The target is the Carrier domain-containing protein from Actinopolyspora.

Target sequence: MTPASTFEERRTVPDLETLRAADIDERIRRIVEFVCKEMRITLEIPPEEDVDPTQPLHTLGVGSITALRLKRRFELDLLVEMDLVRILRAESVSELSARLALCVEDAPMTASSGTAGTVRDECAE

Starting minibinder sequence: QDPDAEAFIRAVQRLYEKLVEKNPGDKGRLERYFRILQREVRKNDVSREERREAFRELIKAILQ

Folding the sequences together gives this model.
Amino acid sequence: MTPASTFEERRTVPDLETLRAADIDERIRRIVEFVCKEMRITLEIPPEEDVDPTQPLHTLGVGSITALRLKRRFELDLLVEMDLVRILRAESVSELSARLALCVEDAPMTASSGTAGTVRDECAE
Amino acid sequence: QDPDAEAFIRAVQRLYEKLVEKNPGDKGRLERYFRILQREVRKNDVSREERREAFRELIKAILQ
Repeated sequence: MTPASTFEERRTVPDLETLRAADIDERIRRIVEFVCKEMRITLEIPPEEDVDPTQPLHTLGVGSITALRLKRRFELDLLVEMDLVRILRAESVSELSARLALCVEDAPMTASSGTAGTVRDECAE
Repeated sequence: QDPDAEAFIRAVQRLYEKLVEKNPGDKGRLERYFRILQREVRKNDVSREERREAFRELIKAILQ
């Protein structure tokens, strides 16, 4: 017997509590893995092939479609809003992930009262 | 694969050409964005609405 399926088991959704509990280096590392996985899905890159997190996103083939899909995943899975322009212009997955790591610290989006206090970033506004 | 996708790709090419005429110094940047968008549309199963939304957002990004 195969009762109702558990649809969320087909996704690798990051656990926000775990991300928030991790130090900044580990949080970034986990977000890099998340972003690379979503890029592999969208760009149809085999799971055996590594995505170099230090190269510019456009050299990986990220354009407006991929960026829009990533933006949606950031909103759904990380509860972070990020402008598509920021994603398109990101110098690397590592840079993008570092920004996301700061935004996750402040999710849900009420007010920035994080580690540095008055430091503004894309997500603190 | 999608005939509407090919029409979209041609429309993107025409806009690229007009934008380069208006801003020749941006040619490299515009070519990069528009070429990648065209490849994405060819490789992915992209709906008409997704293409339109992505294109609108790209134009906003270019005009900033």

All structures here are computer models, and every effect on binding is predicted from them rather than measured.

## Ala5Pro + Arg32Tyr

Ala5, in the binder's first helix, has no lasting contact with the target, while Arg32, in helix 2, rests against target His58. The modelled interface deteriorates, and the starting design remains the incumbent, the best so far. Tyr32 still lies against His58 and Pro5 finds no partner, so the contacts do not explain the decline. Proline may disturb helix 1, but the two effects cannot be separated.

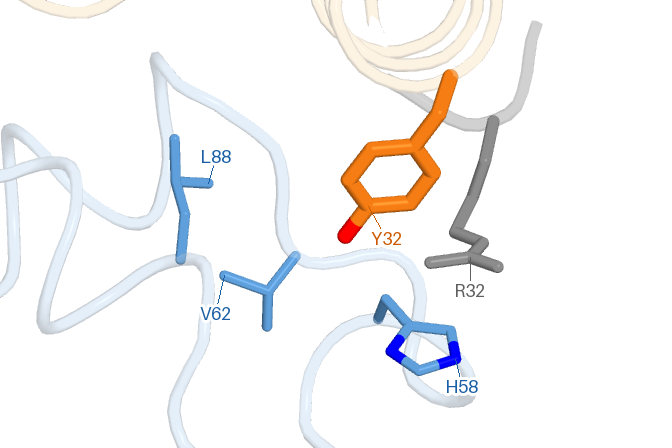
Arg32Tyr near target His58, Val62 and Leu88, with the old side chain in gray, the new one in orange and target residues in blue. The close-ups each come from a single predicted structure, whose polar contacts are dashed; the discussion ignores those that don't recur across predictions.

## Lys43Arg + Glu50Arg

The binder's loop residue Lys43 grazes target Leu43 and Glu44, and Glu50, in helix 3, forms a salt bridge with target Arg69. By the model, this mutant is far less likely to bind. It cannot be placed reliably on the target. Position 43 keeps its charge, so the likelier cause is Arg50, which would set one positive group beside another.

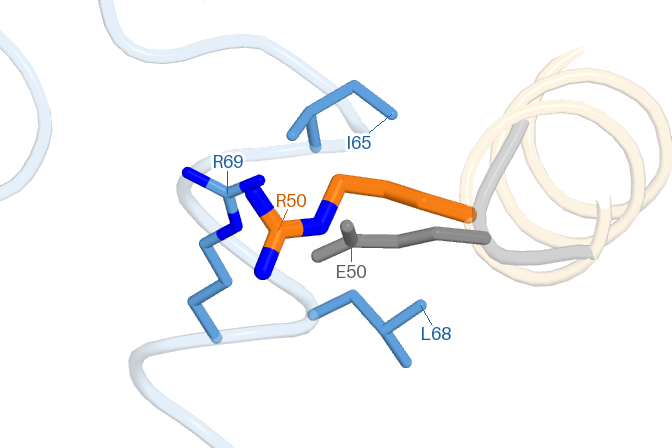
Glu50Arg, superimposed on the incumbent's pose, beside target Ile65, Leu68 and Arg69.

## Arg32Gln + Arg51Met

Binder Arg32 leans on target His58, and Arg51, in helix 3, only brushes target Ile65. The modelled interface is essentially unchanged in quality, and neither substitution is kept. Gln32 hydrogen-bonds to His58, while Met51 makes no persistent contact. Exchanging packing for a hydrogen bond may be a roughly even trade here.

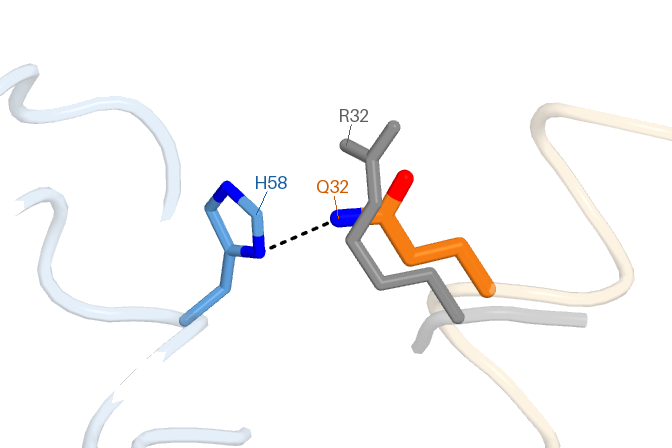
Arg32Gln next to target His58.

## Ala54Gly + Ala61Phe

Both alanines belong to binder helix 3. Ala54 sits against target Ser64 and Ile65, while Ala61 touches target Val85 and hydrogen-bonds through its backbone to target Arg89. The modelled interface improves, and the mutant becomes the incumbent.

Phe61 spreads across target Val85, Leu88 and Arg89, though the backbone bond is gone, and the Gly54 backbone hydrogen-bonds to Ser64. In the binder's loop, Lys43 gains a hydrogen bond to the backbone of target Thr42, and Asp45 a salt bridge with target Arg69. The ring probably buries nonpolar surface beyond alanine's reach, and glycine may let the helix approach more closely. Either could account for the gain.

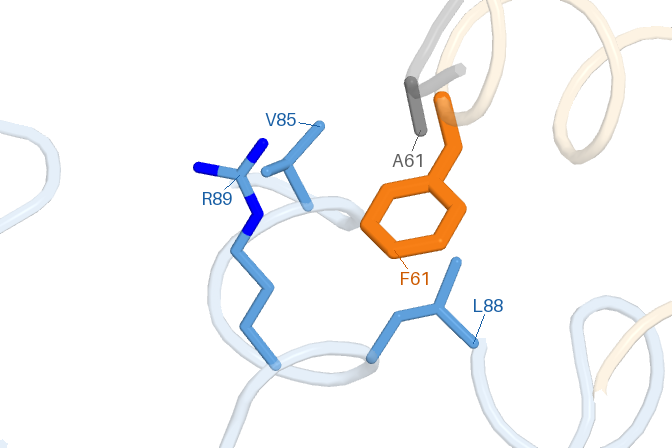
Ala61Phe with target Val85, Leu88 and Arg89.

## Glu40Thr + Gly54Tyr

Glu40, in binder helix 2, hydrogen-bonds to the backbone of target Gly63, Ser64, Ile65 and Thr66, and to the Thr66 side chain. Binder Gly54 bonds to Ser64. The modelled interface deteriorates sharply, leaving no dependable binding geometry. Glu40 appears to cap the start of a target helix, where exposed backbone NH groups welcome a carboxylate. Threonine is short and neutral, and tyrosine may also crowd the close approach at position 54.

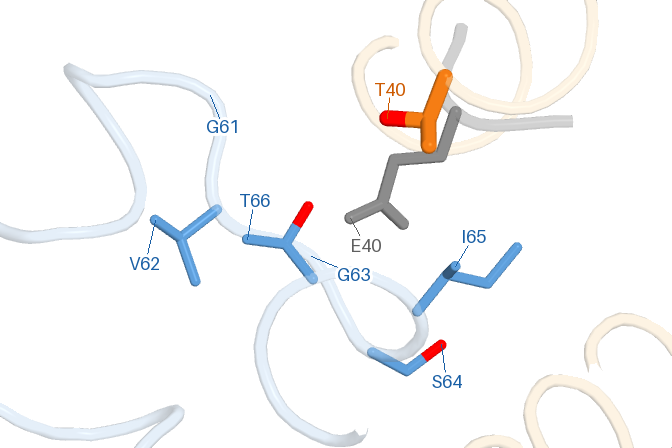
Glu40Thr, overlaid on the incumbent's pose, with the target segment from Gly61 to Thr66.

## Glu40Leu + Glu53Lys

Binder Glu40 holds the target backbone from Gly63 to Thr66, and Glu53, in helix 3, lies against target Leu68. Binding becomes much less likely, according to the model, which settles on no convincing arrangement. A leucine side chain cannot accept hydrogen bonds and would leave those backbone groups unsatisfied. Lys53 may add an unwelcome positive charge near target Arg69.

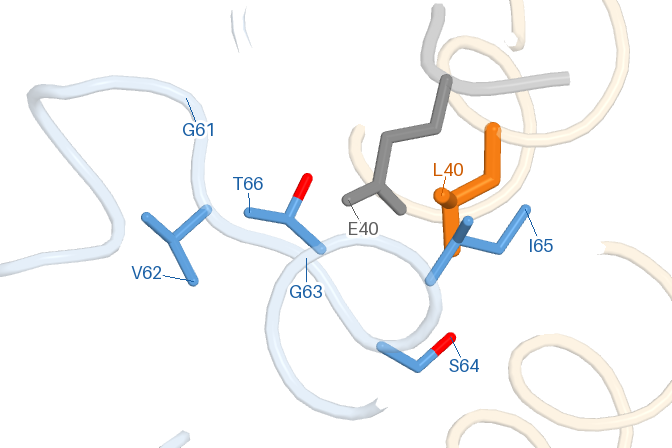
Glu40Leu, placed in the incumbent's pose, facing target Gly63, Ser64, Ile65 and Thr66.

## Glu57Leu + Leu58Glu

In binder helix 3, Glu57 contacts target Leu68 and Leu84, whereas Leu58 just reaches target Ser64. The result is a large deterioration of the modelled interface, with no trustworthy placement of the binder. Leucine would seem a reasonable match for the nonpolar partners of position 57. Suspicion therefore falls on Glu58, which may bring a charge into the binder's core, although this mutant does not isolate it.

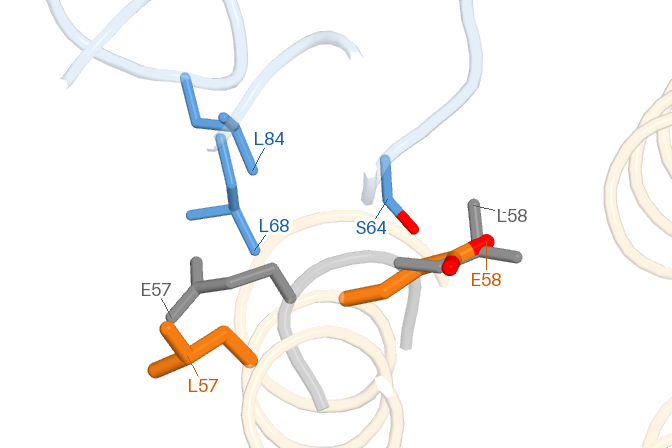
Glu57Leu + Leu58Glu, superimposed on the incumbent's pose, near target Ser64, Leu68 and Leu84.

## Glu40Lys + Val46Ile

Binder Glu40 engages target Gly63 through Thr66, and the binder's loop residue Val46 touches target Ile65. The model finds this mutant far less likely to bind and gives it no well-defined position. Isoleucine adds only a methylene group. Lysine is the more plausible cause, since it offers a positive hydrogen-bond donor to a site apparently already lined with donors.

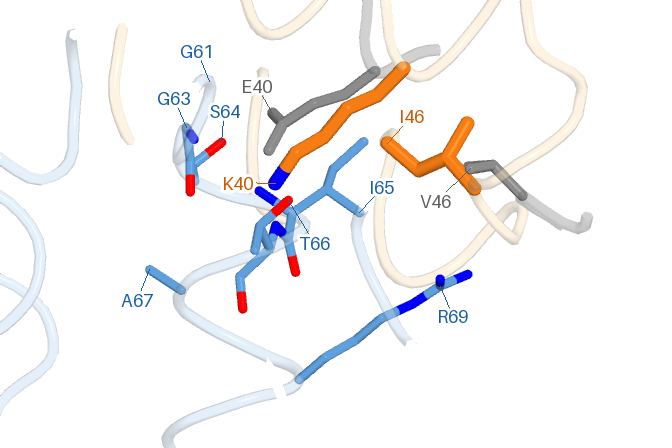
Glu40Lys + Val46Ile, overlaid on the incumbent's pose, with target residues including Gly63, Ile65, Thr66 and Arg69.

## Glu40Ser + Glu53Gln

This mutant replaces the binder glutamates that meet the target's Gly63 to Thr66 segment and Leu68, respectively. The modelled interface deteriorates severely, and the binder's location becomes uncertain. Gln53 preserves the size of the residue it replaces, whereas Ser40 gives up both reach and charge. Polarity alone is probably insufficient at position 40.

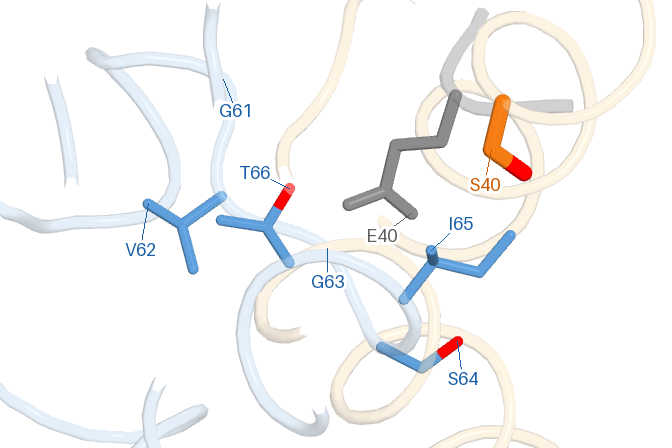
Glu40Ser, set in the incumbent's pose, beside target Gly61 through Thr66.

## Tyr33Arg + Leu37Phe

In binder helix 2, Tyr33 rests on target His58 and hydrogen-bonds to the backbone of target Leu88, while Leu37 contacts target Ile65. By the model, the mutant is more likely to bind, and both substitutions pass into the incumbent.

Arg33 and Phe37 keep the partners of their predecessors. Elsewhere, binder Ile36 loses touch with target Gly63, and binder Lys43 gives up its bond to target Thr42, so the contacts alone do not explain the gain. Phenylalanine may cover Ile65 more fully, or arginine may be a better donor to the Leu88 carbonyl.

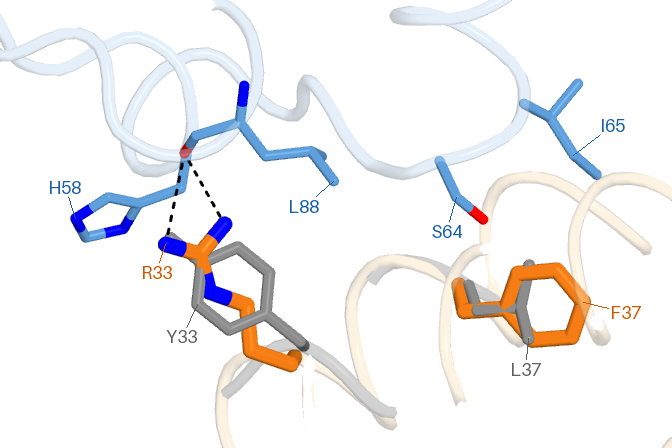
Tyr33Arg + Leu37Phe among target His58, Ser64, Ile65 and Leu88.

## Arg33Ala + Leu58Lys

Binder Arg33 spans target His58 and the backbone of target Leu88, and binder Leu58 has only a glancing contact with target Ser64. The modelled interface deteriorates greatly. No reliable complex emerges, and either substitution offers a reason: alanine is too short to replace the arginine's interactions, and lysine puts a charge where leucine may help hold the binder's helices together.

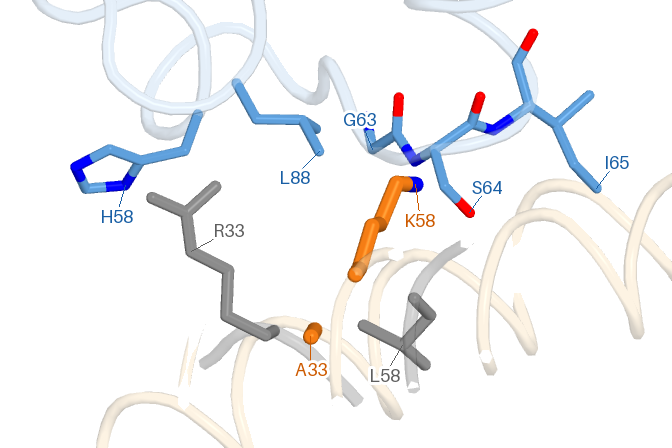
Arg33Ala + Leu58Lys, superimposed on the incumbent's pose, near target His58, Ser64 and Leu88.

## Val41Arg + Phe61Met

Val41, in binder helix 2, skims target Ile65, and binder Phe61 covers target Val85, Leu88 and Arg89. This pair leaves the design much less likely to bind in the model, with no clear docking position. Methionine lacks the ring's broad face, but even alanine at position 61 allows the starting design to dock. That suggests a contribution from Arg41, which brings bulk and charge close to nonpolar Ile65.

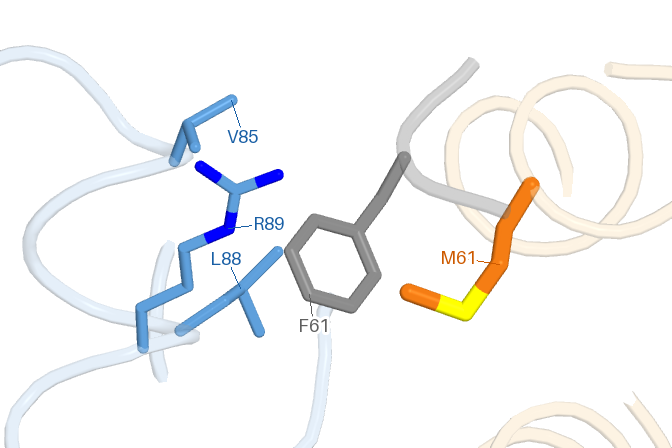
Phe61Met, overlaid on the incumbent's pose, against target Val85, Leu88 and Arg89.

## Phe37Leu + Glu50Ala

Binder Phe37 lies on target Ile65, and binder Glu50 pairs with target Arg69. A steep deterioration of the modelled interface follows, and the binding geometry is unresolved. Because earlier incumbents dock with Leu37, the loss of the salt bridge is the stronger explanation. Removing the negative charge at position 50 may be costly even when no positive charge takes its place.

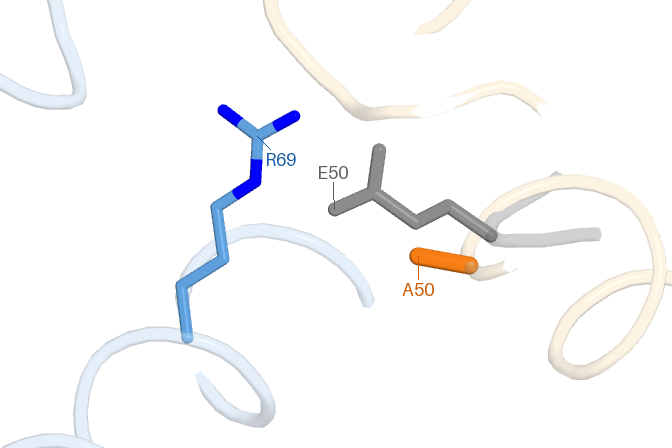
Glu50Ala, placed in the incumbent's pose, opposite target Arg69.

## Leu19Val + Arg32Tyr

Leu19, in binder helix 1, makes no sustained contact with the target, and binder Arg32 by now only grazes target His58. The modelled interface improves, making this mutant the incumbent.

Tyr32 both packs against His58 and hydrogen-bonds to it, and binder Lys43 gains contact with target Glu44. The same tyrosine, alongside Ala5Pro, makes no such bond and belongs to a poorer design. The proline may have masked its value, or the intervening substitutions may position the ring better. An indirect contribution from Val19 cannot be excluded.

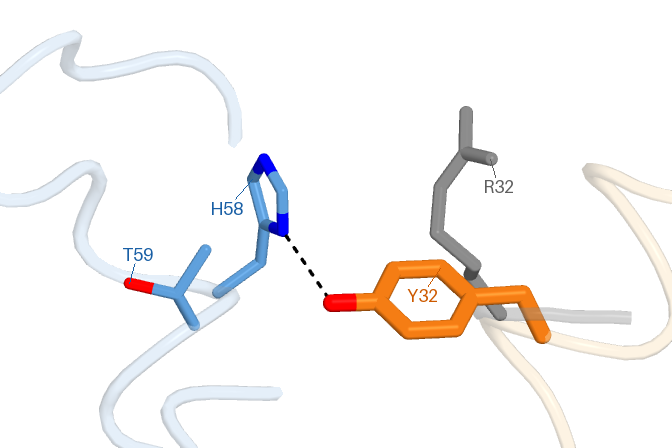
Arg32Tyr beside target His58 and Thr59.

## Asn44Arg + Gly54Ala

The binder's loop residue Asn44 lies against target Glu44 and hydrogen-bonds to it through both backbone and side chain. Binder Gly54 bonds to target Ser64. The mutant is far less likely to bind, by the model, and has no credible bound arrangement. Arginine might be expected to suit a glutamate partner, yet its length may spoil the short-range fit of asparagine. Ala54 is tolerated in the starting design, though its methyl group could crowd the present interface.

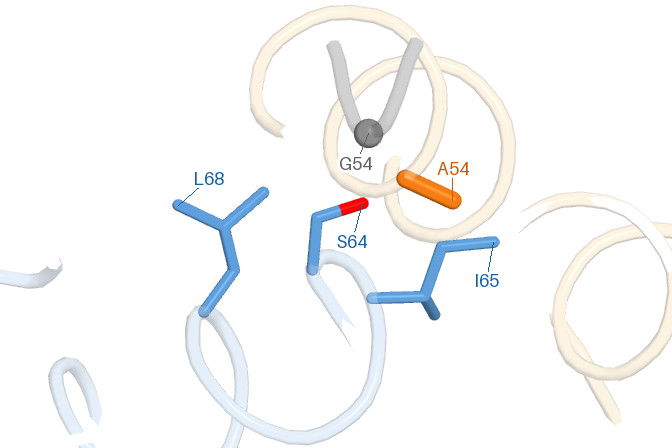
Gly54Ala, superimposed on the incumbent's pose, with target Ser64, Ile65 and Leu68.

## Glu40His + Glu57Arg

Binder Glu40 bonds to target Gly63 through Thr66, and binder Glu57 rests on target Leu68 and Leu84. The modelled interface deteriorates drastically, and the binder finds no secure seat. Histidine probably cannot reproduce a carboxylate's charge and geometry, and Arg57 may add a penalty of its own. Each Glu40 replacement comes with a second substitution, but their shared outcome points strongly to the glutamate.

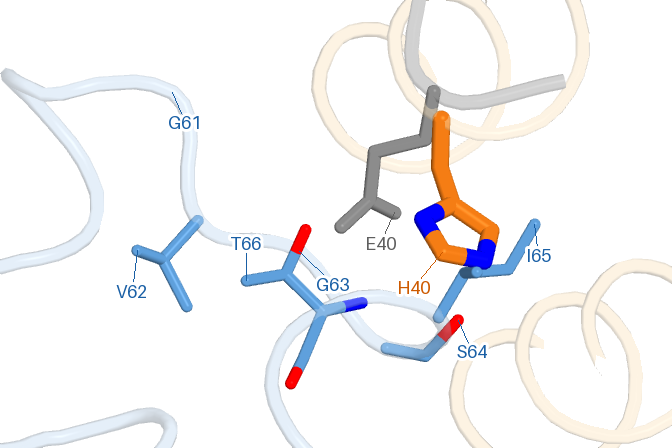
Glu40His, overlaid on the incumbent's pose, at the target stretch from Gly61 to Thr66.

## Tyr32Met + Phe55Gln

Binder Tyr32 packs and hydrogen-bonds with target His58, while Phe55, in helix 3, scarcely reaches target Ser64. In the model, binding becomes much less likely. Met32 keeps the packing without the hydrogen bond, and Gln55 stays marginal to Ser64. Binder Val41 gains contact with target Ile65, but binder Lys43 lets go of target Leu43 and Glu44. Beyond the lost bond, replacing Phe55 may loosen the binder's core and shift its loop.

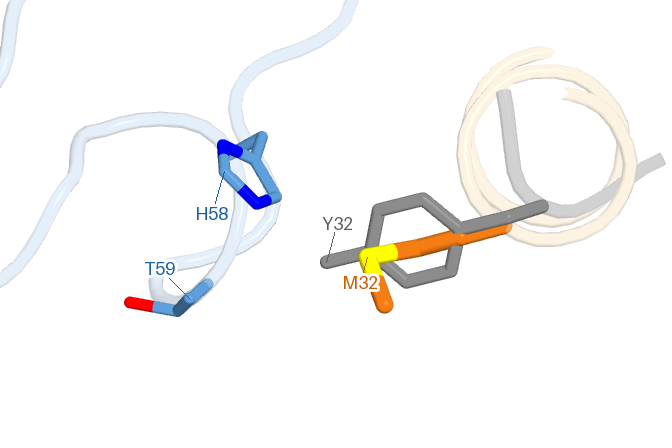
Tyr32Met next to target His58 and Thr59.

## Tyr32Thr + Glu50Gln

In the incumbent, Tyr32 engages target His58 and Glu50 forms the salt bridge to target Arg69. The modelled interface deteriorates markedly. The binder adopts a different pose, in which neither Thr32 nor Gln50 keeps a stable contact. Threonine is probably too short for His58. Glutamine has nearly the shape of glutamate, which again suggests that charge matters at position 50.

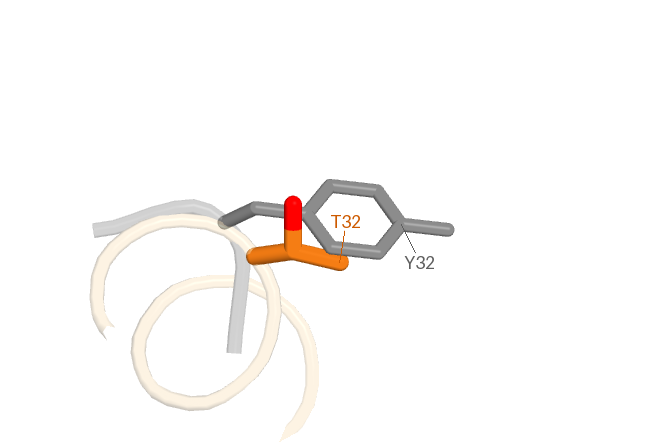
Tyr32Thr, with the old binder superimposed on the new pose and no target residue near enough to draw.

## What the predictions favor

The best design overall is the incumbent established by Leu19Val + Arg32Tyr, which also carries Tyr33Arg + Leu37Phe and Ala54Gly + Ala61Phe. Its interface is predicted with confidence, and by the model it is far more likely to bind than the starting design.

Final sequence: QDPDAEAFIRAVQRLYEKVVEKNPGDKGRLEYRFRIFQREVRKNDVSREERREGFRELIKFILQ

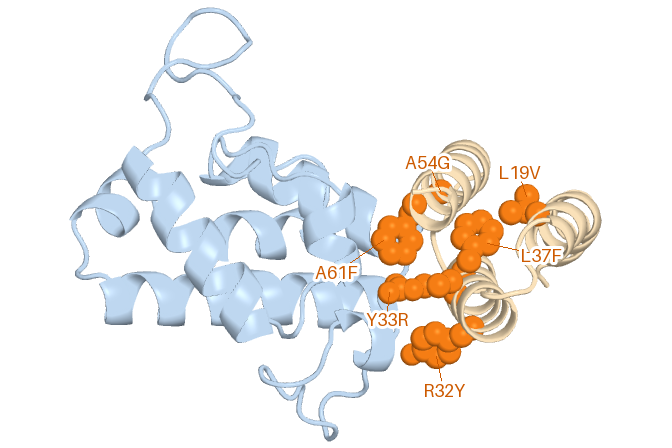
The final complex, with the target in pale blue, the binder in pale orange and the side chains that differ from the start as orange spheres.

Above all, the predictions favor two acidic anchors on the binder: Glu40 at the target backbone from Gly63 to Thr66, and Glu50 opposite target Arg69. Around them, they favor nonpolar cover for target Ile65, supplied by Phe37 and Val46, and an aromatic ring at position 61 over target Val85, Leu88 and Arg89.

Target His58 is best served by side chains that combine packing with hydrogen bonding. Binder Tyr32 bonds to it directly, Arg33 rests on it while reaching the backbone of target Leu88, and Ile36 packs alongside. Glycine at binder position 54 suits the approach to target Ser64. The binder's Glu53 and Glu57 lie against target Leu68, and its Lys43 and Asn44 hold the edge at target Leu43 and Glu44.

The predictions disfavor replacing either anchor, shortening positions 32 or 33, adding bulk at 54, placing arginine at 41 or 44, and making Phe55 or Leu58 polar, even though those two hardly meet the target. Because the substitutions come in pairs, each preference is an inference, firmest where different mutants agree, as they do at positions 40 and 50.